# Notes on a minibinder for an AA1-like domain

The target is an AA1-like domain-containing protein from Helotiales, possibly just one domain of it.

Target sequence: MHSTGLFVLALSAISSALPTITPRNNCKNPSTFTVNGFTTFTPAEGNTEHPAAVFFTISDDRNLGRVSCSRTGDITSKDAATCSDETTVFKWTGGALTVGETYDSCPDLVTVQTFGDIQLSLNCYPSVPPMPNGYGTQCQTPTGQVSGLFSRSQF

Starting 65-residue minibinder: SEEAIAELKKALRIIDFQIDMDEIQIKKYKGDPEKQERFANWKERGETLYEQFEEALEKAEAAAQ

Computed backbone of the complex, before any changes:
Amino acid sequence: MHSTGLFVLALSAISSALPTITPRNNCKNPSTFTVNGFTTFTPAEGNTEHPAAVFFTISDDRNLGRVSCSRTGDITSKDAATCSDETTVFKWTGGALTVGETYDSCPDLVTVQTFGDIQLSLNCYPSVPPMPNGYGTQCQTPTGQVSGLFSRSQF
Amino acid sequence: SEEAIAELKKALRIIDFQIDMDEIQIKKYKGDPEKQERFANWKERGETLYEQFEEALEKAEAAAQ
Repeated sequence: MHSTGLFVLALSAISSALPTITPRNNCKNPSTFTVNGFTTFTPAEGNTEHPAAVFFTISDDRNLGRVSCSRTGDITSKDAATCSDETTVFKWTGGALTVGETYDSCPDLVTVQTFGDIQLSLNCYPSVPPMPNGYGTQCQTPTGQVSGLFSRSQF
Repeated sequence: SEEAIAELKKALRIIDFQIDMDEIQIKKYKGDPEKQERFANWKERGETLYEQFEEALEKAEAAAQ
């Protein structure tokens, strides 16, 4: 179904100004994001079966669902990584999480990139069997959710 | 100052991430030359900003020593 930005005015004689049809507001620009379940794993020396990993899900205040983000191996790589939604990208420094989203802005549908950066405090504990990754160190945020602001954009 | 150095380092990290994101989008939009050109222009702008902030950081660090 094609959505048009124009509504046919049904009212014939509205006021000295043209009647304004208020369009349904189904378009929102993201301003905040929420990181869920942020977890890192660092394998113990000798654990060659499970690489280092970082994983989390992310959503924003458009409420369009959660996007899965993960990386294995060099989890602090200088290269950014794409999430399951290719318009969502992240980078982990070992202390800061940078996230970015590419979207078409309201109302003009101009392509925008928006960026946020948060410092994370992690609680770390040993990982041992039968935990899925075996021996190593697992770190998580204390509350399971951390929120931030998209503080920079380009267009 | 120490505050200025910290802010410059944060800006460089973010600009570097912006450049990486533009590179990812250029790859994504193979076959869409208008979008590829847009992201390439954004990447070039980011590289220019990175150089400017990098120079500013070097000066700030030298002044703090």

Every structure and shift in binding here comes from computation, with nothing measured.

The binder lays two helices across the target's strands. On helix 1, Phe17 and Met21 cover a patch around target Val89, Gly100 and Phe115, while binder Arg13 and Asp16 form salt bridges with target Asp117 and Lys91, respectively. Helix 2 sets Phe39 and Trp42 against target Thr111 and Gln113.

## Trial 1

Carrying serine in place of Asp16 and phenylalanine in place of Trp42, the binder is predicted to attach less firmly. Serine gives up the salt bridge to target Lys91. The smaller ring at 42 keeps target Gln154 and Phe155 but loses Thr111 and Gln113. Either swap could be responsible, and the starting design remains the parent sequence.

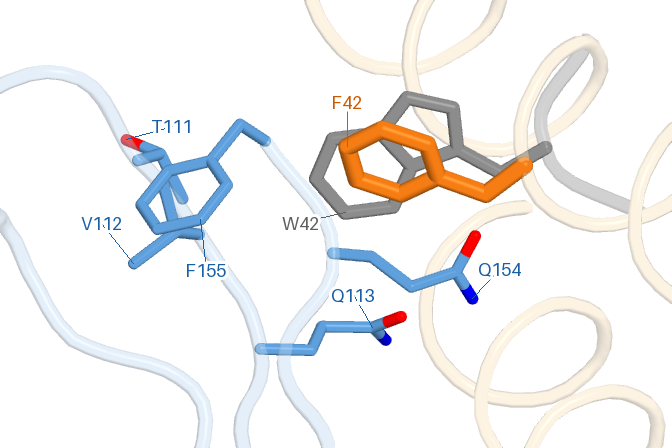
Phenylalanine in place of Trp42 near target Gln154 and Phe155, with the old side chain gray, the new orange and target residues blue. Dashes in these pictures mark polar contacts in a single prediction; the text goes by what most predictions agree on, which may be fewer bonds.

## Trial 2

As I read the prediction, tyrosine in place of Phe17 with lysine in place of Arg38 is a large loss for binding. Previously the ring nestled among target Val89, Gly100 and Phe115, and the arginine hydrogen-bonded to target Thr111. Burying a hydroxyl may be costly, but the variant has no reliable placement to check this against.

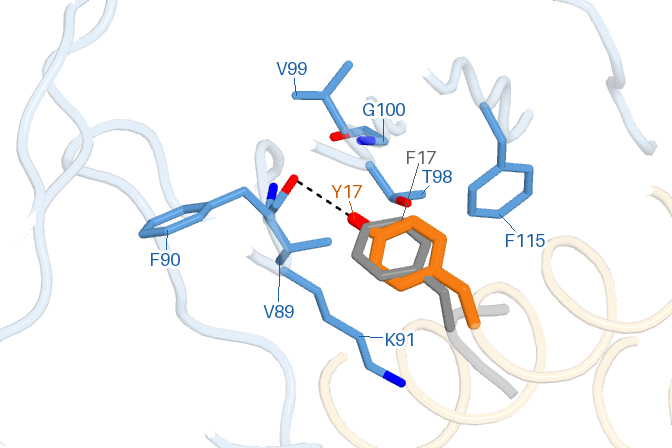
Tyrosine in place of Phe17 near target Val89 and Phe115.

## Trial 3

Tryptophan in place of Arg13: probably a neutral change in modelled binding. The salt bridge to target Asp117 gives way to ring contacts with target Lys91 and Thr93, perhaps an even trade. The swap is not kept.

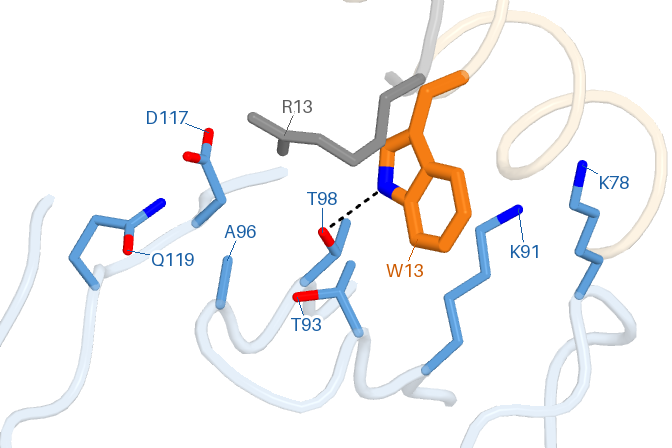
Tryptophan in place of Arg13 near target Lys91, Thr93 and Asp117.

## Trial 4

With asparagine in place of Arg45, the binder is expected to hold about as firmly. The shorter side chain on helix 2 loses the hydrogen bond to target Gln154, which seems dispensable. The parent sequence stays.

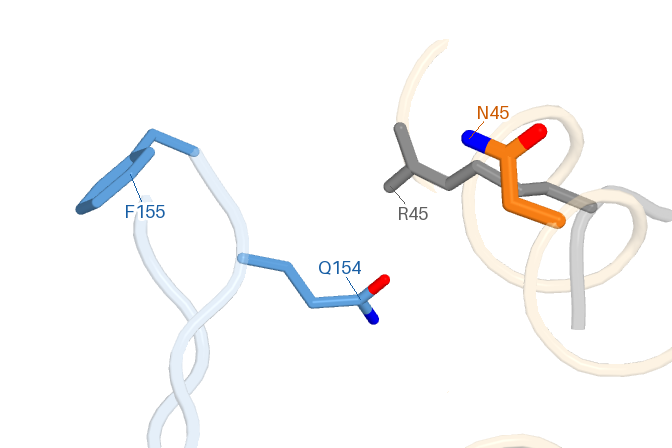
Asparagine in place of Arg45 near target Gln154 and Phe155.

## Trial 5

The way I see it, methionine in place of Gln25 is a large predicted gain for binding. This helix 1 position keeps target Thr102 and adds Thr87, while binder Lys28 gains a salt bridge to target Glu86. A flexible nonpolar chain may suit the threonine methyl groups better than an amide does. This becomes the parent sequence.

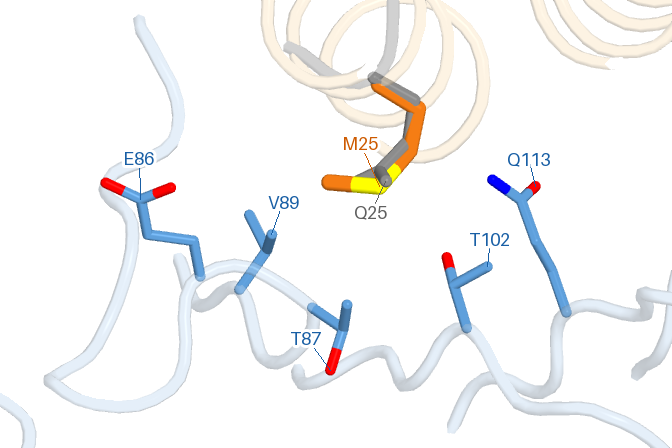
Methionine in place of Gln25 near target Glu86, Thr87 and Thr102.

## Trial 6

Arginine in place of Phe17 with valine in place of Leu49: probably a far worse binder, by computation. No trustworthy pose emerges. The leucine only grazed target Arg152, so I suspect the charge entering the ring's largely nonpolar site, though the swaps are not separated.

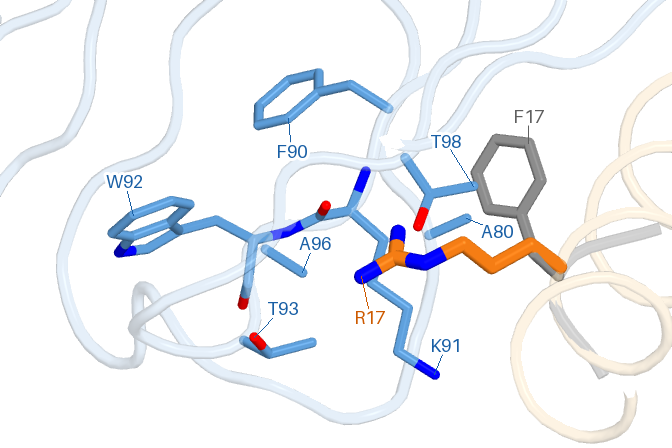
Arginine in place of Phe17, overlaid on the earlier pose, near target Phe90, Lys91 and Thr98.

## Trial 7

Carrying isoleucine in place of Phe39, the binder is predicted to attach with similar firmness. The ring's contacts with target Thr102 and Thr111 disappear, while binder Lys35 picks up a possibly compensating hydrogen bond to target Thr111. The parent sequence keeps phenylalanine.

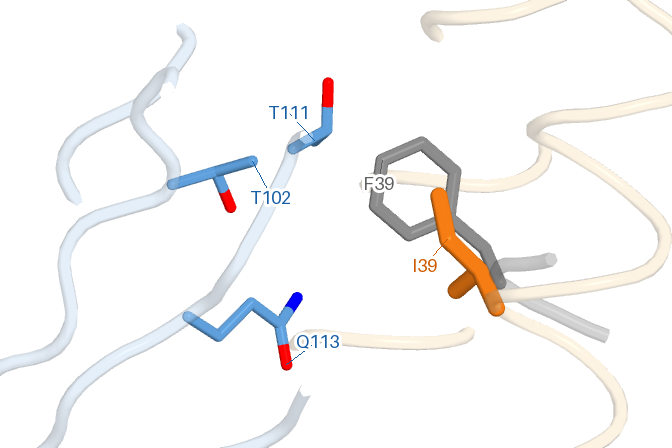
Isoleucine in place of Phe39 near target Thr102 and Thr111.

## Trial 8

I read tyrosine in place of Gln18 with glutamate in place of Asp20 as a loss for modelled binding. Tyrosine keeps target Phe115 and hydrogen-bonds to the backbone of target Arg152 and Ser153. Glutamate adds a salt bridge to target Lys91 but remains near the like charge of target Asp79. Binder Lys10 and Ile14 slip off target Asp117, yet the contacts do not clearly explain the loss.

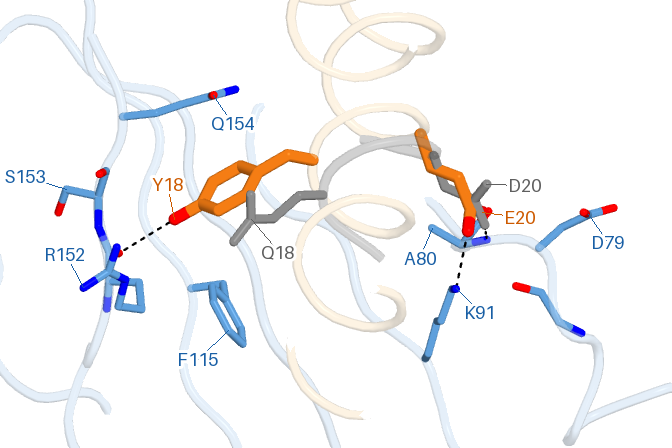
Tyrosine in place of Gln18 and glutamate in place of Asp20 near target Asp79, Lys91 and Phe115.

## Trial 9

Glutamate in place of Ile15 with aspartate in place of Phe17: a much weaker binder is expected. Position 15 loses only a glancing touch on target Arg152. Aspartate pairs with target Lys91 and Arg152, but abandons most of the ring's packing and sits near the negative target Asp117, whose bridge to binder Arg13 breaks. Salt bridges seem a poor substitute for nonpolar burial here.

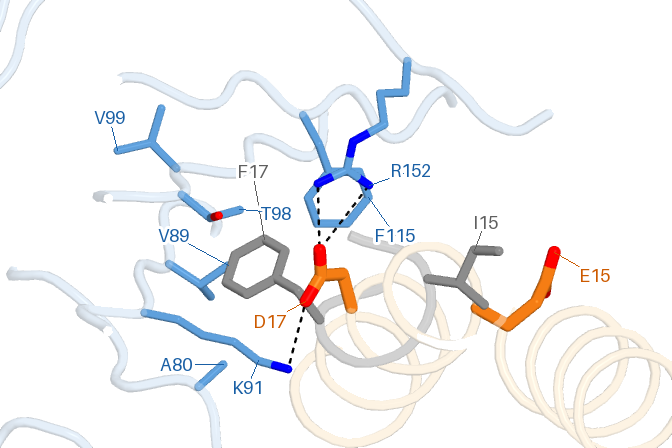
Aspartate in place of Phe17 and glutamate in place of Ile15, with target Lys91, Phe115 and Arg152.

## Trial 10

With asparagine in place of Asp22, the binder's predicted grip is about the same. The amide keeps the hydrogen bond to target Gln113 and drops the one to Gln154, suggesting that the charge is unnecessary. The swap is not carried forward.

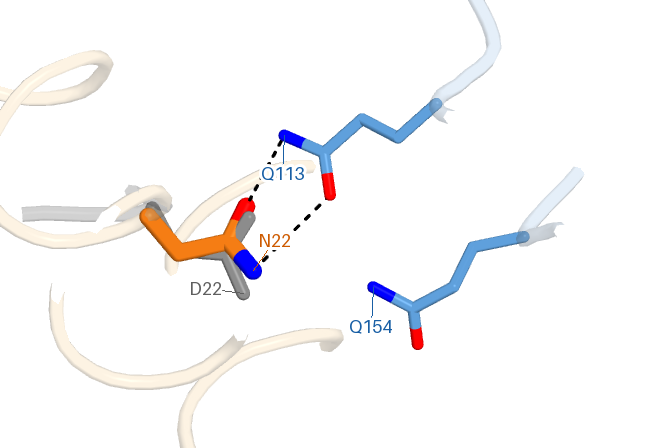
Asparagine in place of Asp22 near target Gln113 and Gln154.

## Trial 11

To my eye, isoleucine in place of Gln18 is a gain for computed binding. Glutamine touched target Phe115 and Gln154 and hydrogen-bonded to Arg152; isoleucine rests on Phe115 alone. A compact hydrocarbon against that ring may be worth more than polar contacts that compete with water. The swap joins the parent sequence.

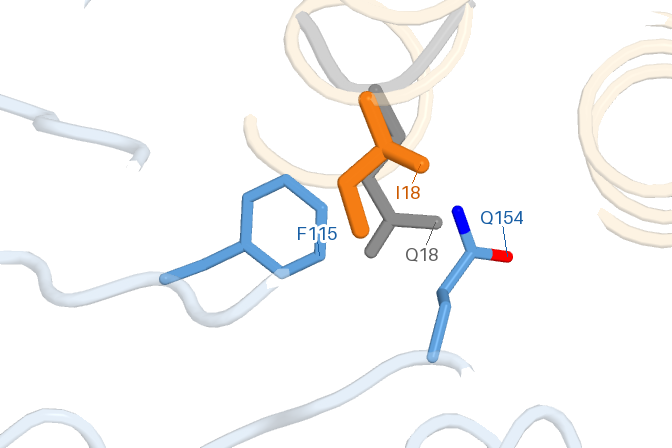
Isoleucine in place of Gln18 near target Phe115 and Gln154, with the old binder overlaid on the new pose.

## Trial 12

Glutamate in place of Ile24: probably a worse binder, as modelled. Isoleucine lay against target Ala80, Thr82 and Val89. Glutamate hydrogen-bonds to that threonine and still meets the valine, but this may not repay the cost of stripping water from its charge.

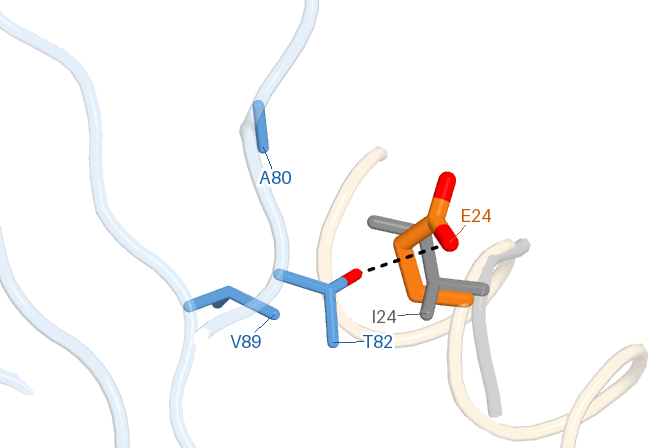
Glutamate in place of Ile24 near target Ala80, Thr82 and Val89.

## Trial 13

Carrying lysine in place of Ile14 and glutamine in place of Asp16, the binder is predicted to attach far less firmly. Position 14 shifts from target Asp117 and Arg152 to Phe115. Glutamine forfeits the salt bridge to target Lys91, and binder Arg13 loses its own to target Asp117. Both swaps may contribute.

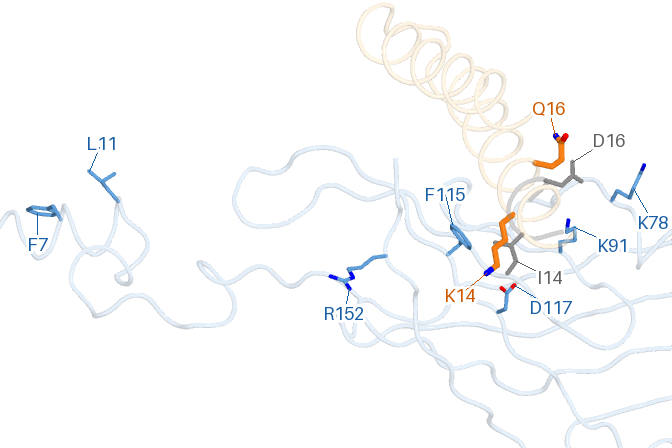
Lysine in place of Ile14 and glutamine in place of Asp16 near target Lys91, Phe115 and Asp117.

## Trial 14

The way I see it, arginine in place of Ile14 is a large loss for predicted binding. It leaves target Arg152, touches Phe115 and pairs with Asp117, while binder Arg13 again loses its bridge. With binder Asp16 intact this time, a long positive side chain at 14 appears harmful by itself, perhaps because target Arg152 is also positive.

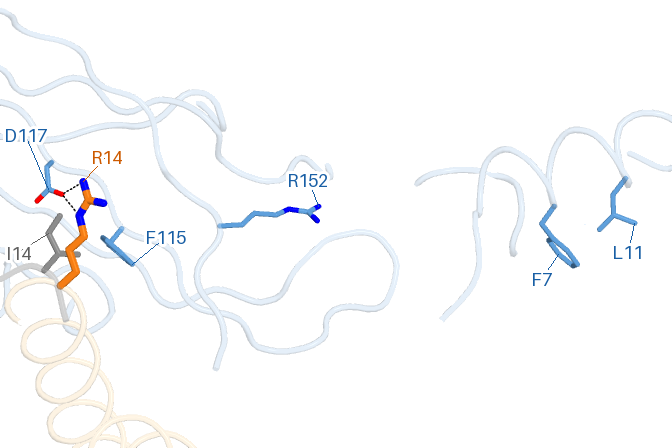
Arginine in place of Ile14 near target Phe115, Asp117 and Arg152.

## Trial 15

Leucine in place of Phe17 with glutamine in place of Leu49: probably a better binder, by prediction. Leucine releases target Ala80 and Gly100 but keeps the rest of the ring's site. On helix 2, position 49 goes from no lasting contact to a hydrogen bond with target Arg152. Neither swap can claim the credit alone, and both enter the parent sequence.

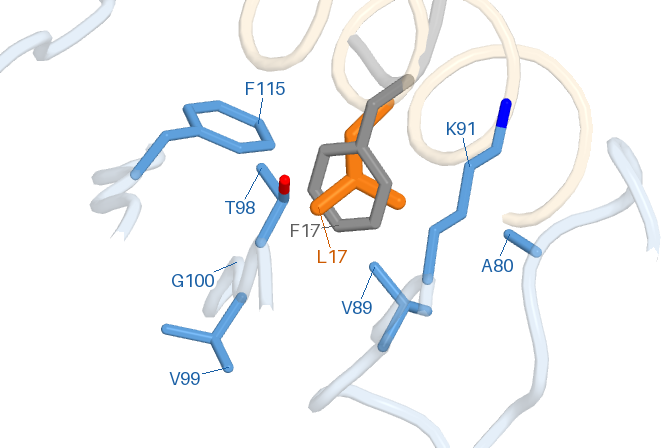
Leucine in place of Phe17 near target Val89, Thr98 and Phe115.

## Trial 16

With serine in place of Leu17, the binder is expected to hold less firmly. Serine retains target Thr98 and Phe115 but loses Val89, Phe90, Lys91 and Val99. It is probably too small and polar to fill the site.

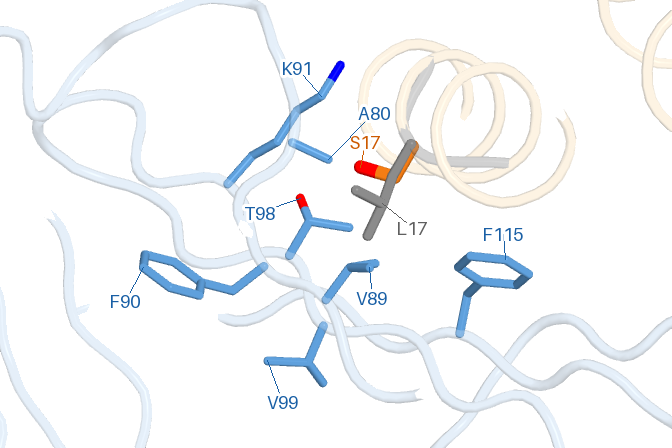
Serine in place of Leu17 near target Val89, Thr98 and Phe115.

## Trial 17

I see glutamate in place of Gln49 as a non-event for computed binding. The hydrogen bond to target Arg152 becomes a salt bridge, whose extra attraction may be offset by the cost of shedding water. Glutamine stays.

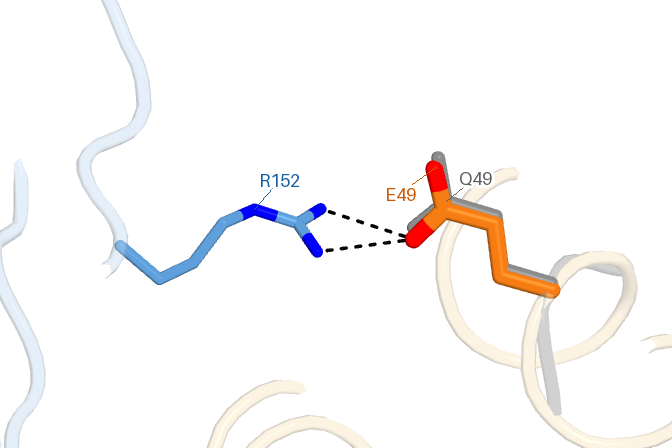
Glutamate in place of Gln49 beside target Arg152.

## The resulting design

The overall best carries methionine at 25, isoleucine at 18, leucine at 17 and glutamine at 49. It is predicted to bind far better than the start, with a confidently modelled interface.

Final sequence: SEEAIAELKKALRIIDLIIDMDEIMIKKYKGDPEKQERFANWKERGETQYEQFEEALEKAEAAAQ

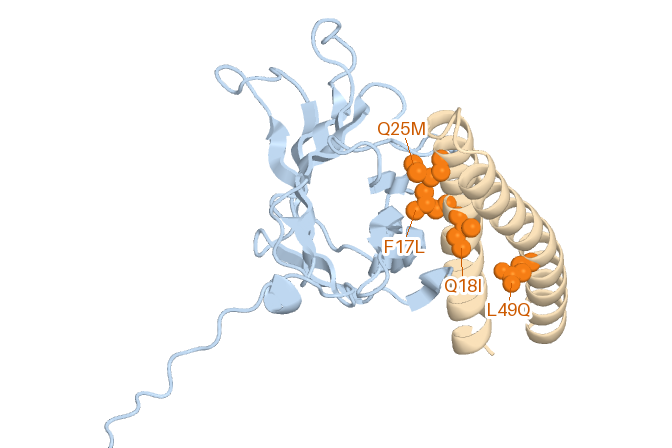
The final complex, target pale blue and binder pale orange, with side chains that differ from the start as orange spheres.

## What this target wants

The predictions favor a nonpolar face on binder helix 1: Ile14, Leu17 and Ile18 around target Phe115, continuing through binder Met21 (never varied) and Met25 toward target Thr102. Binder position 17 accommodates leucine or phenylalanine, and position 24 prefers isoleucine to glutamate.

Polar partners line the edges, with binder Arg13, Asp16, Lys28 and Gln49 meeting target Asp117, Lys91, Glu86 and Arg152, respectively. Binder Asp16 and Trp42 look worth keeping, though neither is tested alone, while positions 13, 22, 39, 45 and 49 each tolerate a swap.

The predictions disfavor positive charge at binder position 14, negative charge at 24 and serine at 17. Tyrosine and charged residues at 17 also fare badly, though only paired swaps test them. An added hydrogen bond or salt bridge is not expected to make up for disrupting the nonpolar face.